Side-chain swaps in a minibinder for a DUF1330 protein

The surface this binder covers is a helix, the loop that follows it and the start of a strand, on a DUF1330 domain-containing protein from Pleosporales. It offers small side chains and exposed backbone, with charged residues at the edges. All structures and outcomes here are computed predictions, and none has been measured.

Target sequence: MPCLPINYTALAEASKSFDPTTPIYMLNLLKYRPQATYLPEHAALAGEPCTGPDAWHRYVTALGPLLPTGAARFFVGNVVAEAVVPKGESWDVVGINVYPSLDAFRKMVESRQYQEGAMPHRLAALEDFRLVVLDKLEF

Starting binder, 66 residues: RREERERTAELHRALREAIAEAAAAGNPAVERLRQLFDYLTSYGDPDMPEAVTDLYFERLDELRRR

Predicted starting complex, target first:
């Protein structure tokens, strides 16, 4: 299963109509590689051989300095069971992060620091990935 | 990776100190400093690469200048 890049065009289109002051919730679905696999062009960042989860930890650590003010972890959970999924689909972790706005998130993932310093670890860590922008419903 | 371990430990100490100073002063930067420390310590990596620790020190310095 290929790990797809961020669809920057989809984010830009959403930002044209989505309320720029409304916080967003970023849904992450993670499926780890058993061993992290860095692309050849990212060899300088690979460091010691490590597991997929270890590379994900490198990614999360690299995010710390890059986060916009107001960003935070909202939820992280291990997947216990896939009650309803397509045959053959499975995930290891579900995470949700809150960002103060869609444009704050876009600025972070469009930055050179993110693309050169954090993203390589994410790509190395994951066999499969979903990243979905949510608006929190109020009840 | 002895140098990386030492630099990581220095960063932990510097962040703890900065948080304590900001909290005592009522500095609003304390929230961002706590978040930075939370991310730094989430997985307990004792020997982070220089590229990562440099980014943390840079952000720490920016937040302390306020």
């Amino acid at each position: 299963m290929p790990c797809l890049p961020i669809n920057y065009t989809a984010l830009a289109e959403a930002s044209k109509s989505f309320d720029p002051t409304t916080p967003i919730y970023m849904l992450n679905l993670l499926k780890y590689r058993p061993q992290a696999t860095y692309l050849p062009e990212h060899a300088a960042l690979a460091g010691e051989p490590c597991t997929g989860p270890d590379a994900w930890h490198r990614y999360v650590t690299a995010l710390g300095p890059l986060l916009p003010t107001g960003a935070a972890r909202f939820f992280v959970g291990n997947v216990v069971a896939e009650a309803v999924v397509p045959k053959g689909e499975s995930w290891d972790v579900v995470g949700i992060n809150v960002y103060p706005s869609l444009d704050a998130f876009r600025k972070m993932v469009e930055s050179r620091q993110y693309q050169e310093g954090a993203m390589p670890h994410r790509l190395a860590a994951l066999e499969d990935f979903r990243l979905v922008v949510l608006d929190k419903l109020e009840f | 990776r002895r140098e990386e371990r030492e630099r990581t430990a220095e960063l932990h100490r510097a962040l703890r100190e900065a948080i304590a100073e900001a909290a005592a002063a009522g500095n609003p930067a304390v929230e961002r400093l706590r978040q930075l420390f939370d991310y730094l310590t989430s997985y307990g990596d004792p020997d982070m690469p220089e590229a990562v620790t440099d980014l943390y020190f840079e952000r720490l310095d920016e937040l302390r200048r306020r």

The binder meets this surface mainly with its second and third helices and the loop between them. Each variant is built on the working design, meaning the best one so far, and is compared with it.

Does Q35→P compromise binding relative to the starting design? Yes, severely, in the prediction. Binder Q35, in the second helix, rests against target L67 and hydrogen-bonds to the backbone of target A71. With proline, the binder cannot be placed reliably. Proline cannot donate that bond and tends to break helices, and either could explain the loss.

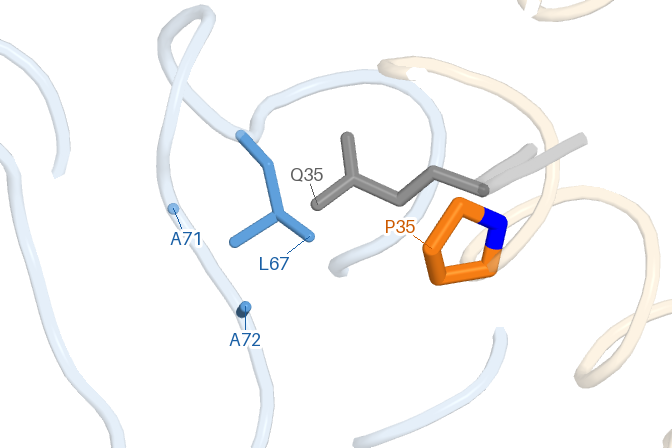
Q35→P overlaid on the earlier pose near target L67, A71 and A72, with the old side chain gray, the new one orange and target residues blue. The close-ups each come from a single predicted structure, whose polar contacts are dashed; the text goes by what most predictions agree on, which may be fewer bonds.

Is the Y56→E variant a stronger binder than the working design? No, it is predicted to be far weaker. Binder Y56, in the third helix, lies against target T61 and P65 and hydrogen-bonds to the T61 backbone. The glutamate variant has no dependable pose, probably because a small charged group covers this patch poorly.

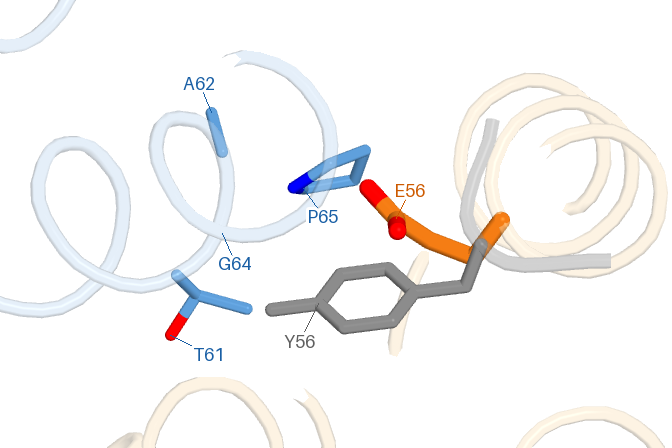
Y56→E overlaid on the earlier pose, with target T61, A62, G64 and P65.

What's the verdict on V52→E? Unfavourable, with much weaker predicted binding. Binder V52, in the third helix, only grazes target T61, yet glutamate leaves the binder's placement uncertain. So light a contact does not explain the size of the drop, though a charge may be costly this close to the interface.

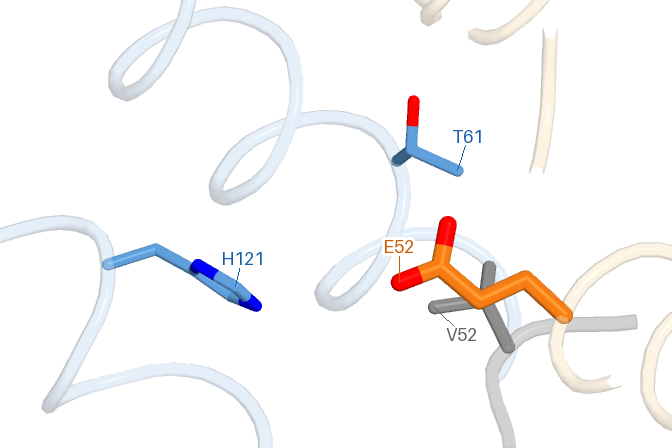
V52→E with target T61 and H121.

Up, down or flat: how does Y56→N affect predicted binding? Down, a long way. Asparagine can donate a hydrogen bond, but it is probably too short to replace the binder's tyrosine against target T61 and P65. No convincing pose emerges.

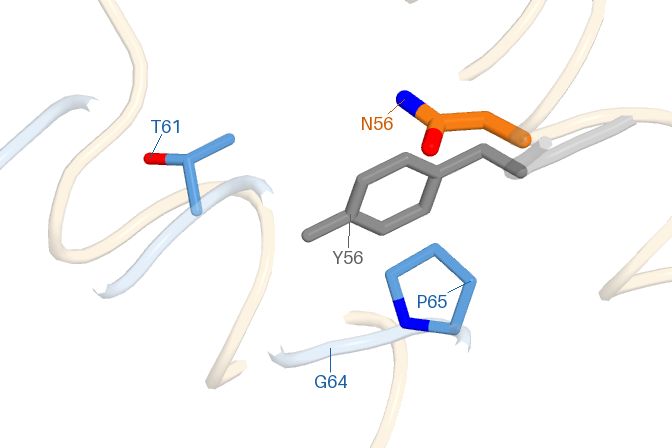
Y56→N overlaid on the earlier pose, beside target T61, G64 and P65.

Does Y56→R compromise binding relative to the working design? Yes, modelled binding falls sharply. Arginine offers the binder both length and hydrogen-bond donors, yet the complex is no longer well defined. A flexible, charged chain seems a poor substitute for a rigid ring on target T61 and P65.

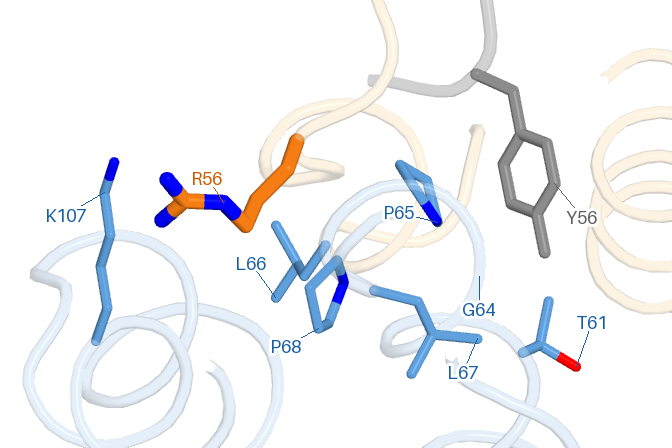
Y56→R overlaid on the earlier pose, with target residues including T61, P65, P68 and K107.

Is the variant combining Q35→R, Y39→D and M48→A a stronger binder? No, it is computed to be far weaker. In the binder's second helix, Q35 meets target L67 and A71, while Y39 spans target V60, G64, L67 and R73. Binder M48, in the loop, just brushes target T61. The variant has no reliable pose. Trading the broad Y39 ring for a short acid is a plausible cause, but the swaps cannot be judged separately.

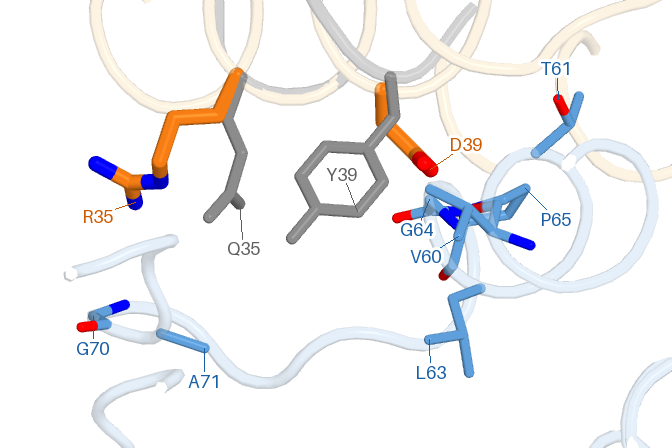
Y39→D and Q35→R overlaid on the earlier pose, with target residues including V60, G64 and A71.

What's the verdict on Y43→L? Strongly unfavourable for predicted binding. Binder Y43 sits in the loop after the second helix and leans on target H57 and V60. Leucine is also hydrophobic, but gives no trustworthy placement, suggesting that the ring's shape or reach matters.

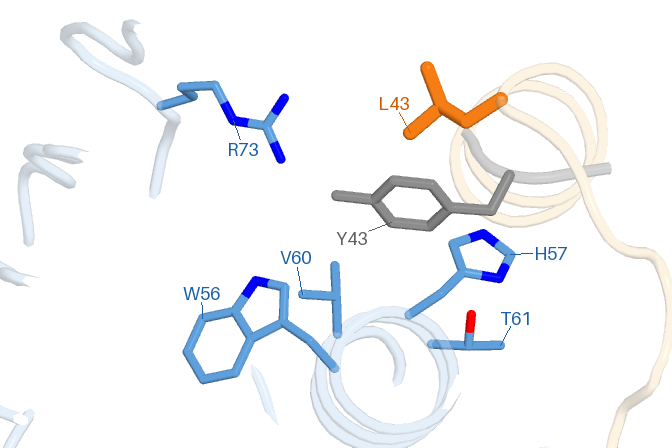
Y43→L with target W56, H57, V60, T61 and R73.

Up, down or flat: where does Y56→F take modelled binding? Steeply down. Phenylalanine keeps the binder's ring and removes only the hydroxyl, yet the pose becomes uncertain. Together with the glutamate, asparagine and arginine results, this suggests that the site needs both a ring against target P65 and a hydroxyl placed to reach the target T61 backbone.

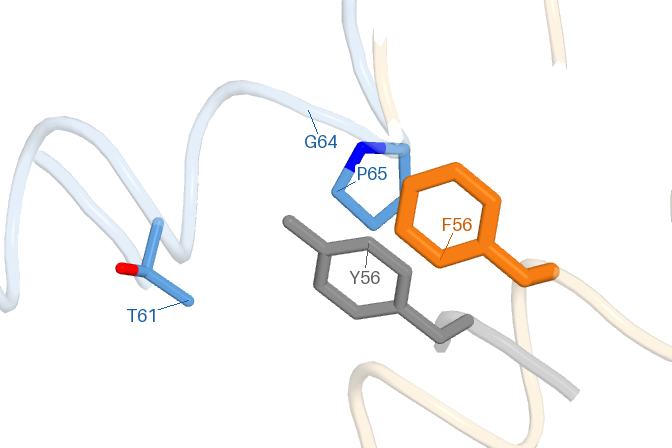
Y56→F overlaid on the earlier pose, near target T61, G64 and P65.

Do L36→H, D38→Q and R59→I together compromise binding? Yes, heavily, by the prediction. In the binder's second helix, L36 covers target G64 and P65, and D38 forms a salt bridge with target R73. Binder R59, in the third helix, touches target P65 and bonds to its backbone. The swaps change the chemistry at each site and leave no dependable pose, so none can be blamed alone.

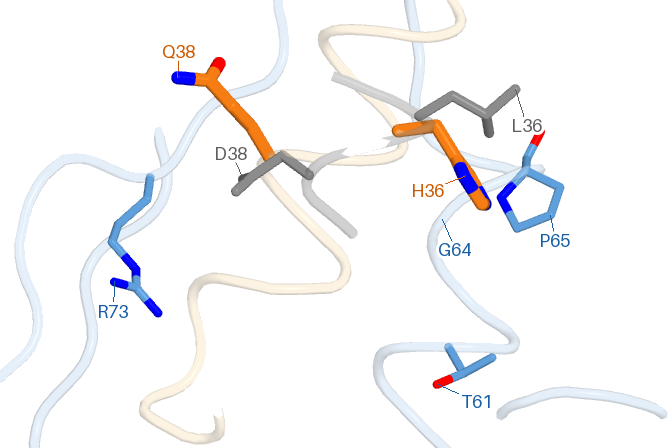
L36→H and D38→Q with target T61, G64, P65 and R73.

Is the R32→Q variant a stronger binder than the working design? Yes, it is predicted to be stronger. Binder R32, in the second helix, hydrogen-bonds to the backbone of target G64, P65 and L67, whereas the shorter, neutral glutamine only skims target T69. Elsewhere, binder Y39 gains a bond to the target V60 backbone and contact with T61, and binder Y43 trades packing against target H57 for a bond through its own backbone. Binder Q35 and R59 lose their bonds to the backbone of target A71 and P65. The benefit may come from how the rest of the interface settles. Q32 is carried forward.

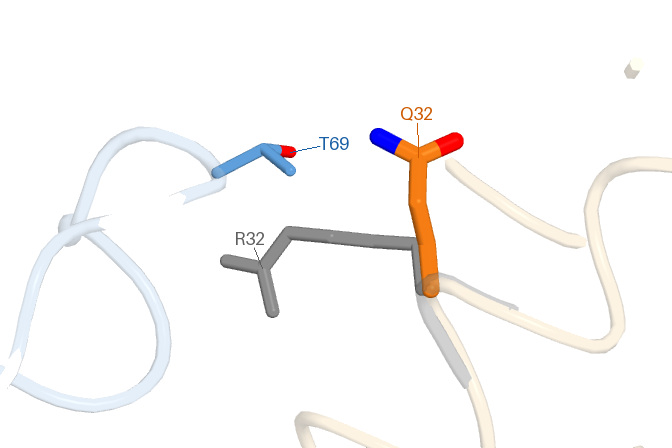
R32→Q near target T69, with the old binder overlaid on the new pose.

What's the verdict on Q35→V? Favourable: predicted binding improves. Binder Q35 by now only brushes target T69, while valine sits against target A72. The pose shifts, and binder Q32 now lies on target T69 and bonds to the backbone of G70 and A71, although the contacts just gained by binder Y39 and Y43 disappear. A compact nonpolar group may let the helix settle here without the backbone disruption expected of proline. V35 joins the working design.

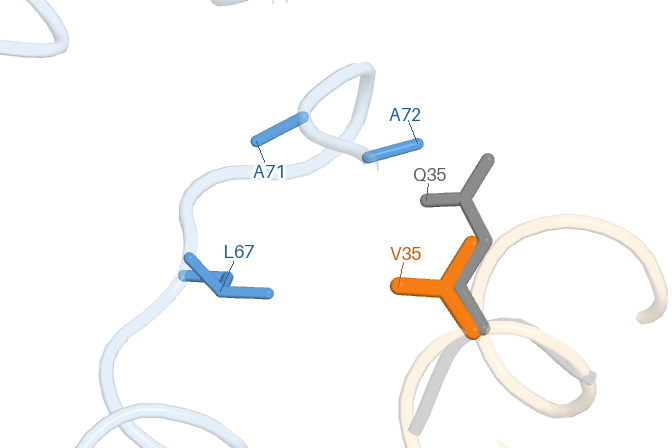
Q35→V near target L67, A71 and A72, with the old binder overlaid on the new pose.

Does L63→A compromise binding? Yes, the computed loss is large. Binder L63, in the third helix, hardly reaches target T69, and alanine makes no lasting contact. Binder Q32 and R59 lose bonds to the backbone of target A71 and L67, respectively, and binder L36 leaves target G64. The leucine's bulk may hold these neighbours in position.

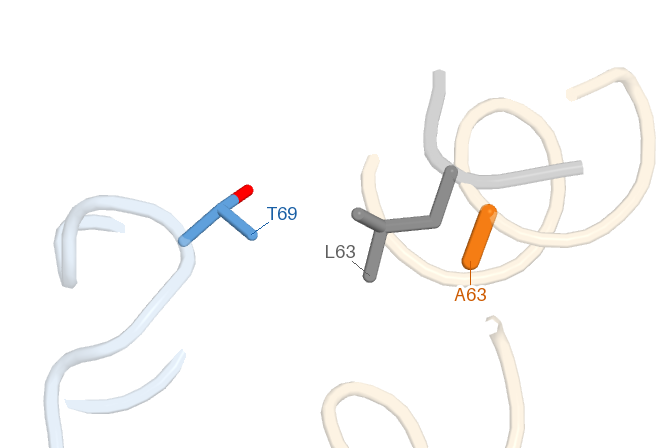
L63→A beside target T69.

Is the variant with T8→S, R65→S and R66→Q a stronger binder? No, it is expected to be weaker. These binder positions lie in the first helix, third helix and tail, and none holds a target contact before or after. The backbone of binder D38 loses a hydrogen bond to target R73, but the contacts do not reveal which swap is responsible.

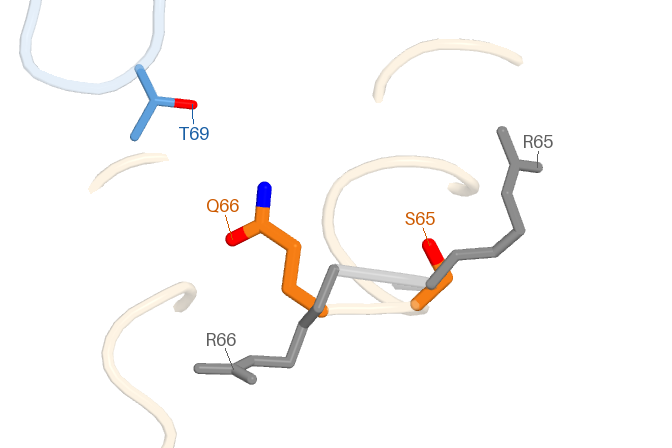
R65→S and R66→Q with target T69.

What's the verdict on D38→G? Neutral: predicted binding is about the same. The binder loses its salt bridge to target R73 but keeps the backbone hydrogen bond, which needs no side chain. The charge pair therefore seems dispensable. The working design retains D38.

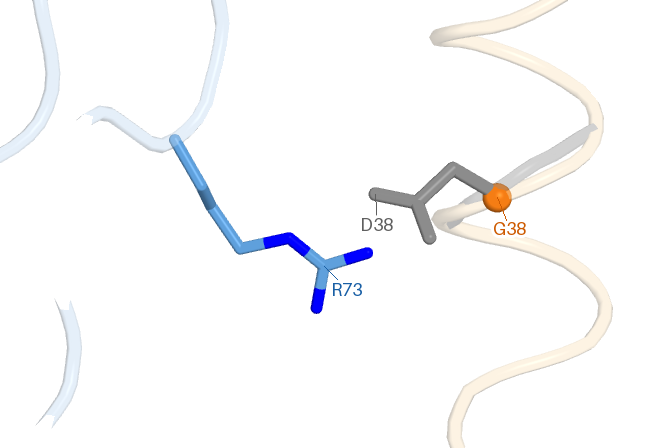
D38→G beside target R73.

Up, down or flat: how does Y39→R affect computed binding? Far down. The binder's arginine still touches target G64 and L67, and bonds to their backbone, but gives up tyrosine's packing against target V60 and R73. The pose shifts: binder Y43 and D45 gain hydrogen bonds along the target helix, while binder Q32 loses its hold on target T69, G70 and A71. The new polar contacts apparently cannot make up for the ring and the pose it supports.

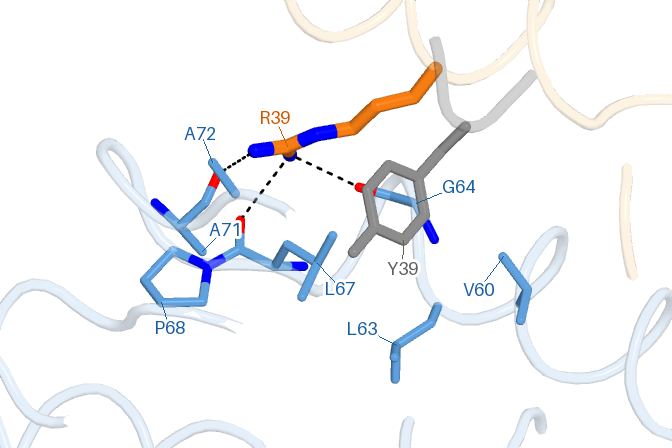
Y39→R with target residues including V60, G64, L67 and A71.

Does R1→V compromise binding relative to the working design? No, the predictions roughly match. Binder R1, at the start of the chain, forms a salt bridge with target E48, while valine makes no persistent contact. A charge pair on a probably mobile end seems to add little. The swap is not kept.

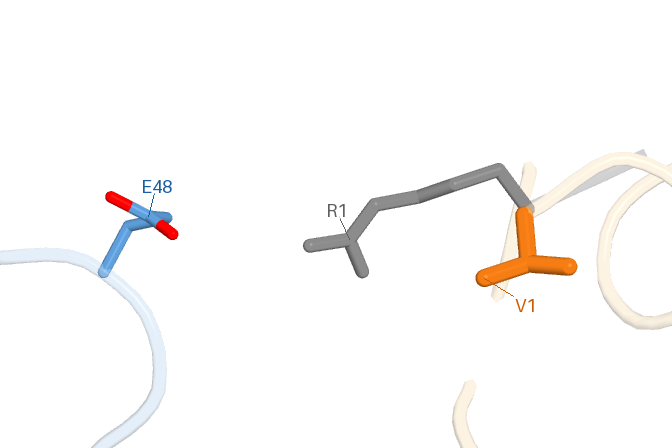
R1→V with target E48.

Does Q32→Y compromise binding? Yes, modelled binding weakens. Tyrosine still rests on target T69 but lacks glutamine's bonds to the backbone of G70 and A71, and binder R59 loses its bond to target T69. New contacts from binder P46 to target T61, and from binder D47 to target E48 and R58, do not compensate. A modest amide seems to fit this target loop better than either a ring or the original arginine.

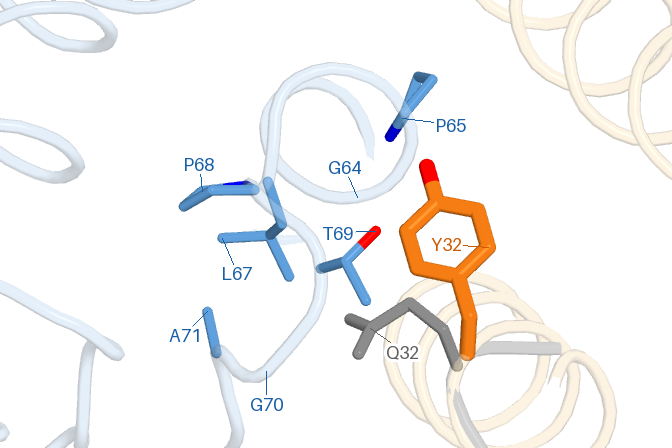
Q32→Y with target residues including L67, T69, G70 and A71.

Is the variant with H12→R, A51→G and R66→Q a stronger binder? Yes, it is predicted to be stronger. These binder positions lie in the first helix, the loop before the third helix and the tail, with no steady target contact before or after. However, binder D47 and P49 now nestle against target R58, and D47 forms a salt bridge with it. Glycine might let the loop bend more easily, but no swap is isolated, and R66→Q also appears in a variant that fares worse. All three are kept.

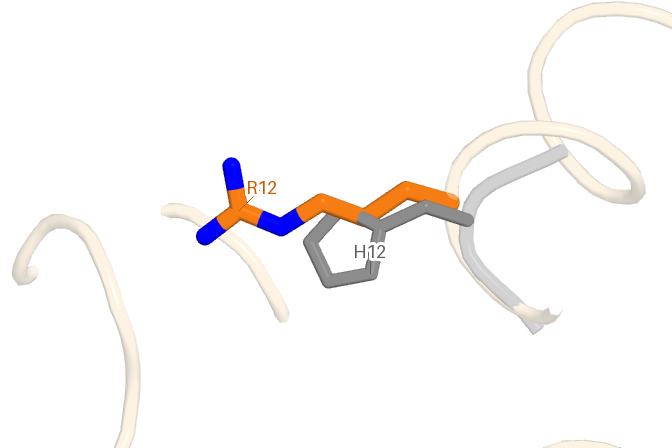
H12→R, with no target residue close enough to be drawn.

The best design overall carries H12→R, R32→Q, Q35→V, A51→G and R66→Q. Its predicted binding is far better than that of the start, and its interface is modelled with confidence.

Final sequence: RREERERTAELRRALREAIAEAAAAGNPAVEQLRVLFDYLTSYGDPDMPEGVTDLYFERLDELRRQ

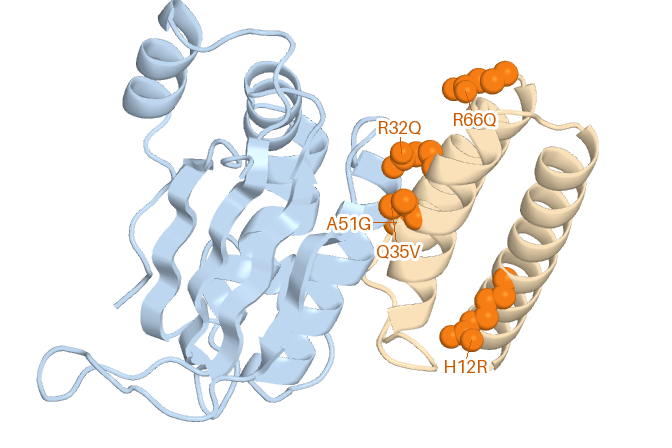
The final complex, with the target pale blue, the binder pale orange and the side chains that differ from the start as orange spheres.

The predictions favour a binder that lays tyrosines along the target helix: Y39 across target V60, G64, L67 and R73, Y43 against target H57 and V60, and Y56 on target T61 and P65, with its hydroxyl intact. Around the target loop they favour a neutral amide at binder position 32, bonding to the backbone of target G70 and A71, and a small nonpolar side chain at binder position 35, against target A72. Binder V52 and L63 appear worth keeping, even where their direct contact looks slight.

In the final model, binder L36, L55 and R59 surround target P65, binder S42 bonds to target R73, and binder D47 and P49 engage target R58, though none of these is tested alone. The salt bridges from binder R1 and D38 each seem optional. The predictions argue against replacing any of the interface tyrosines, and against giving the binder proline at 35, arginine or tyrosine at 32, an acid at 52 or alanine at 63.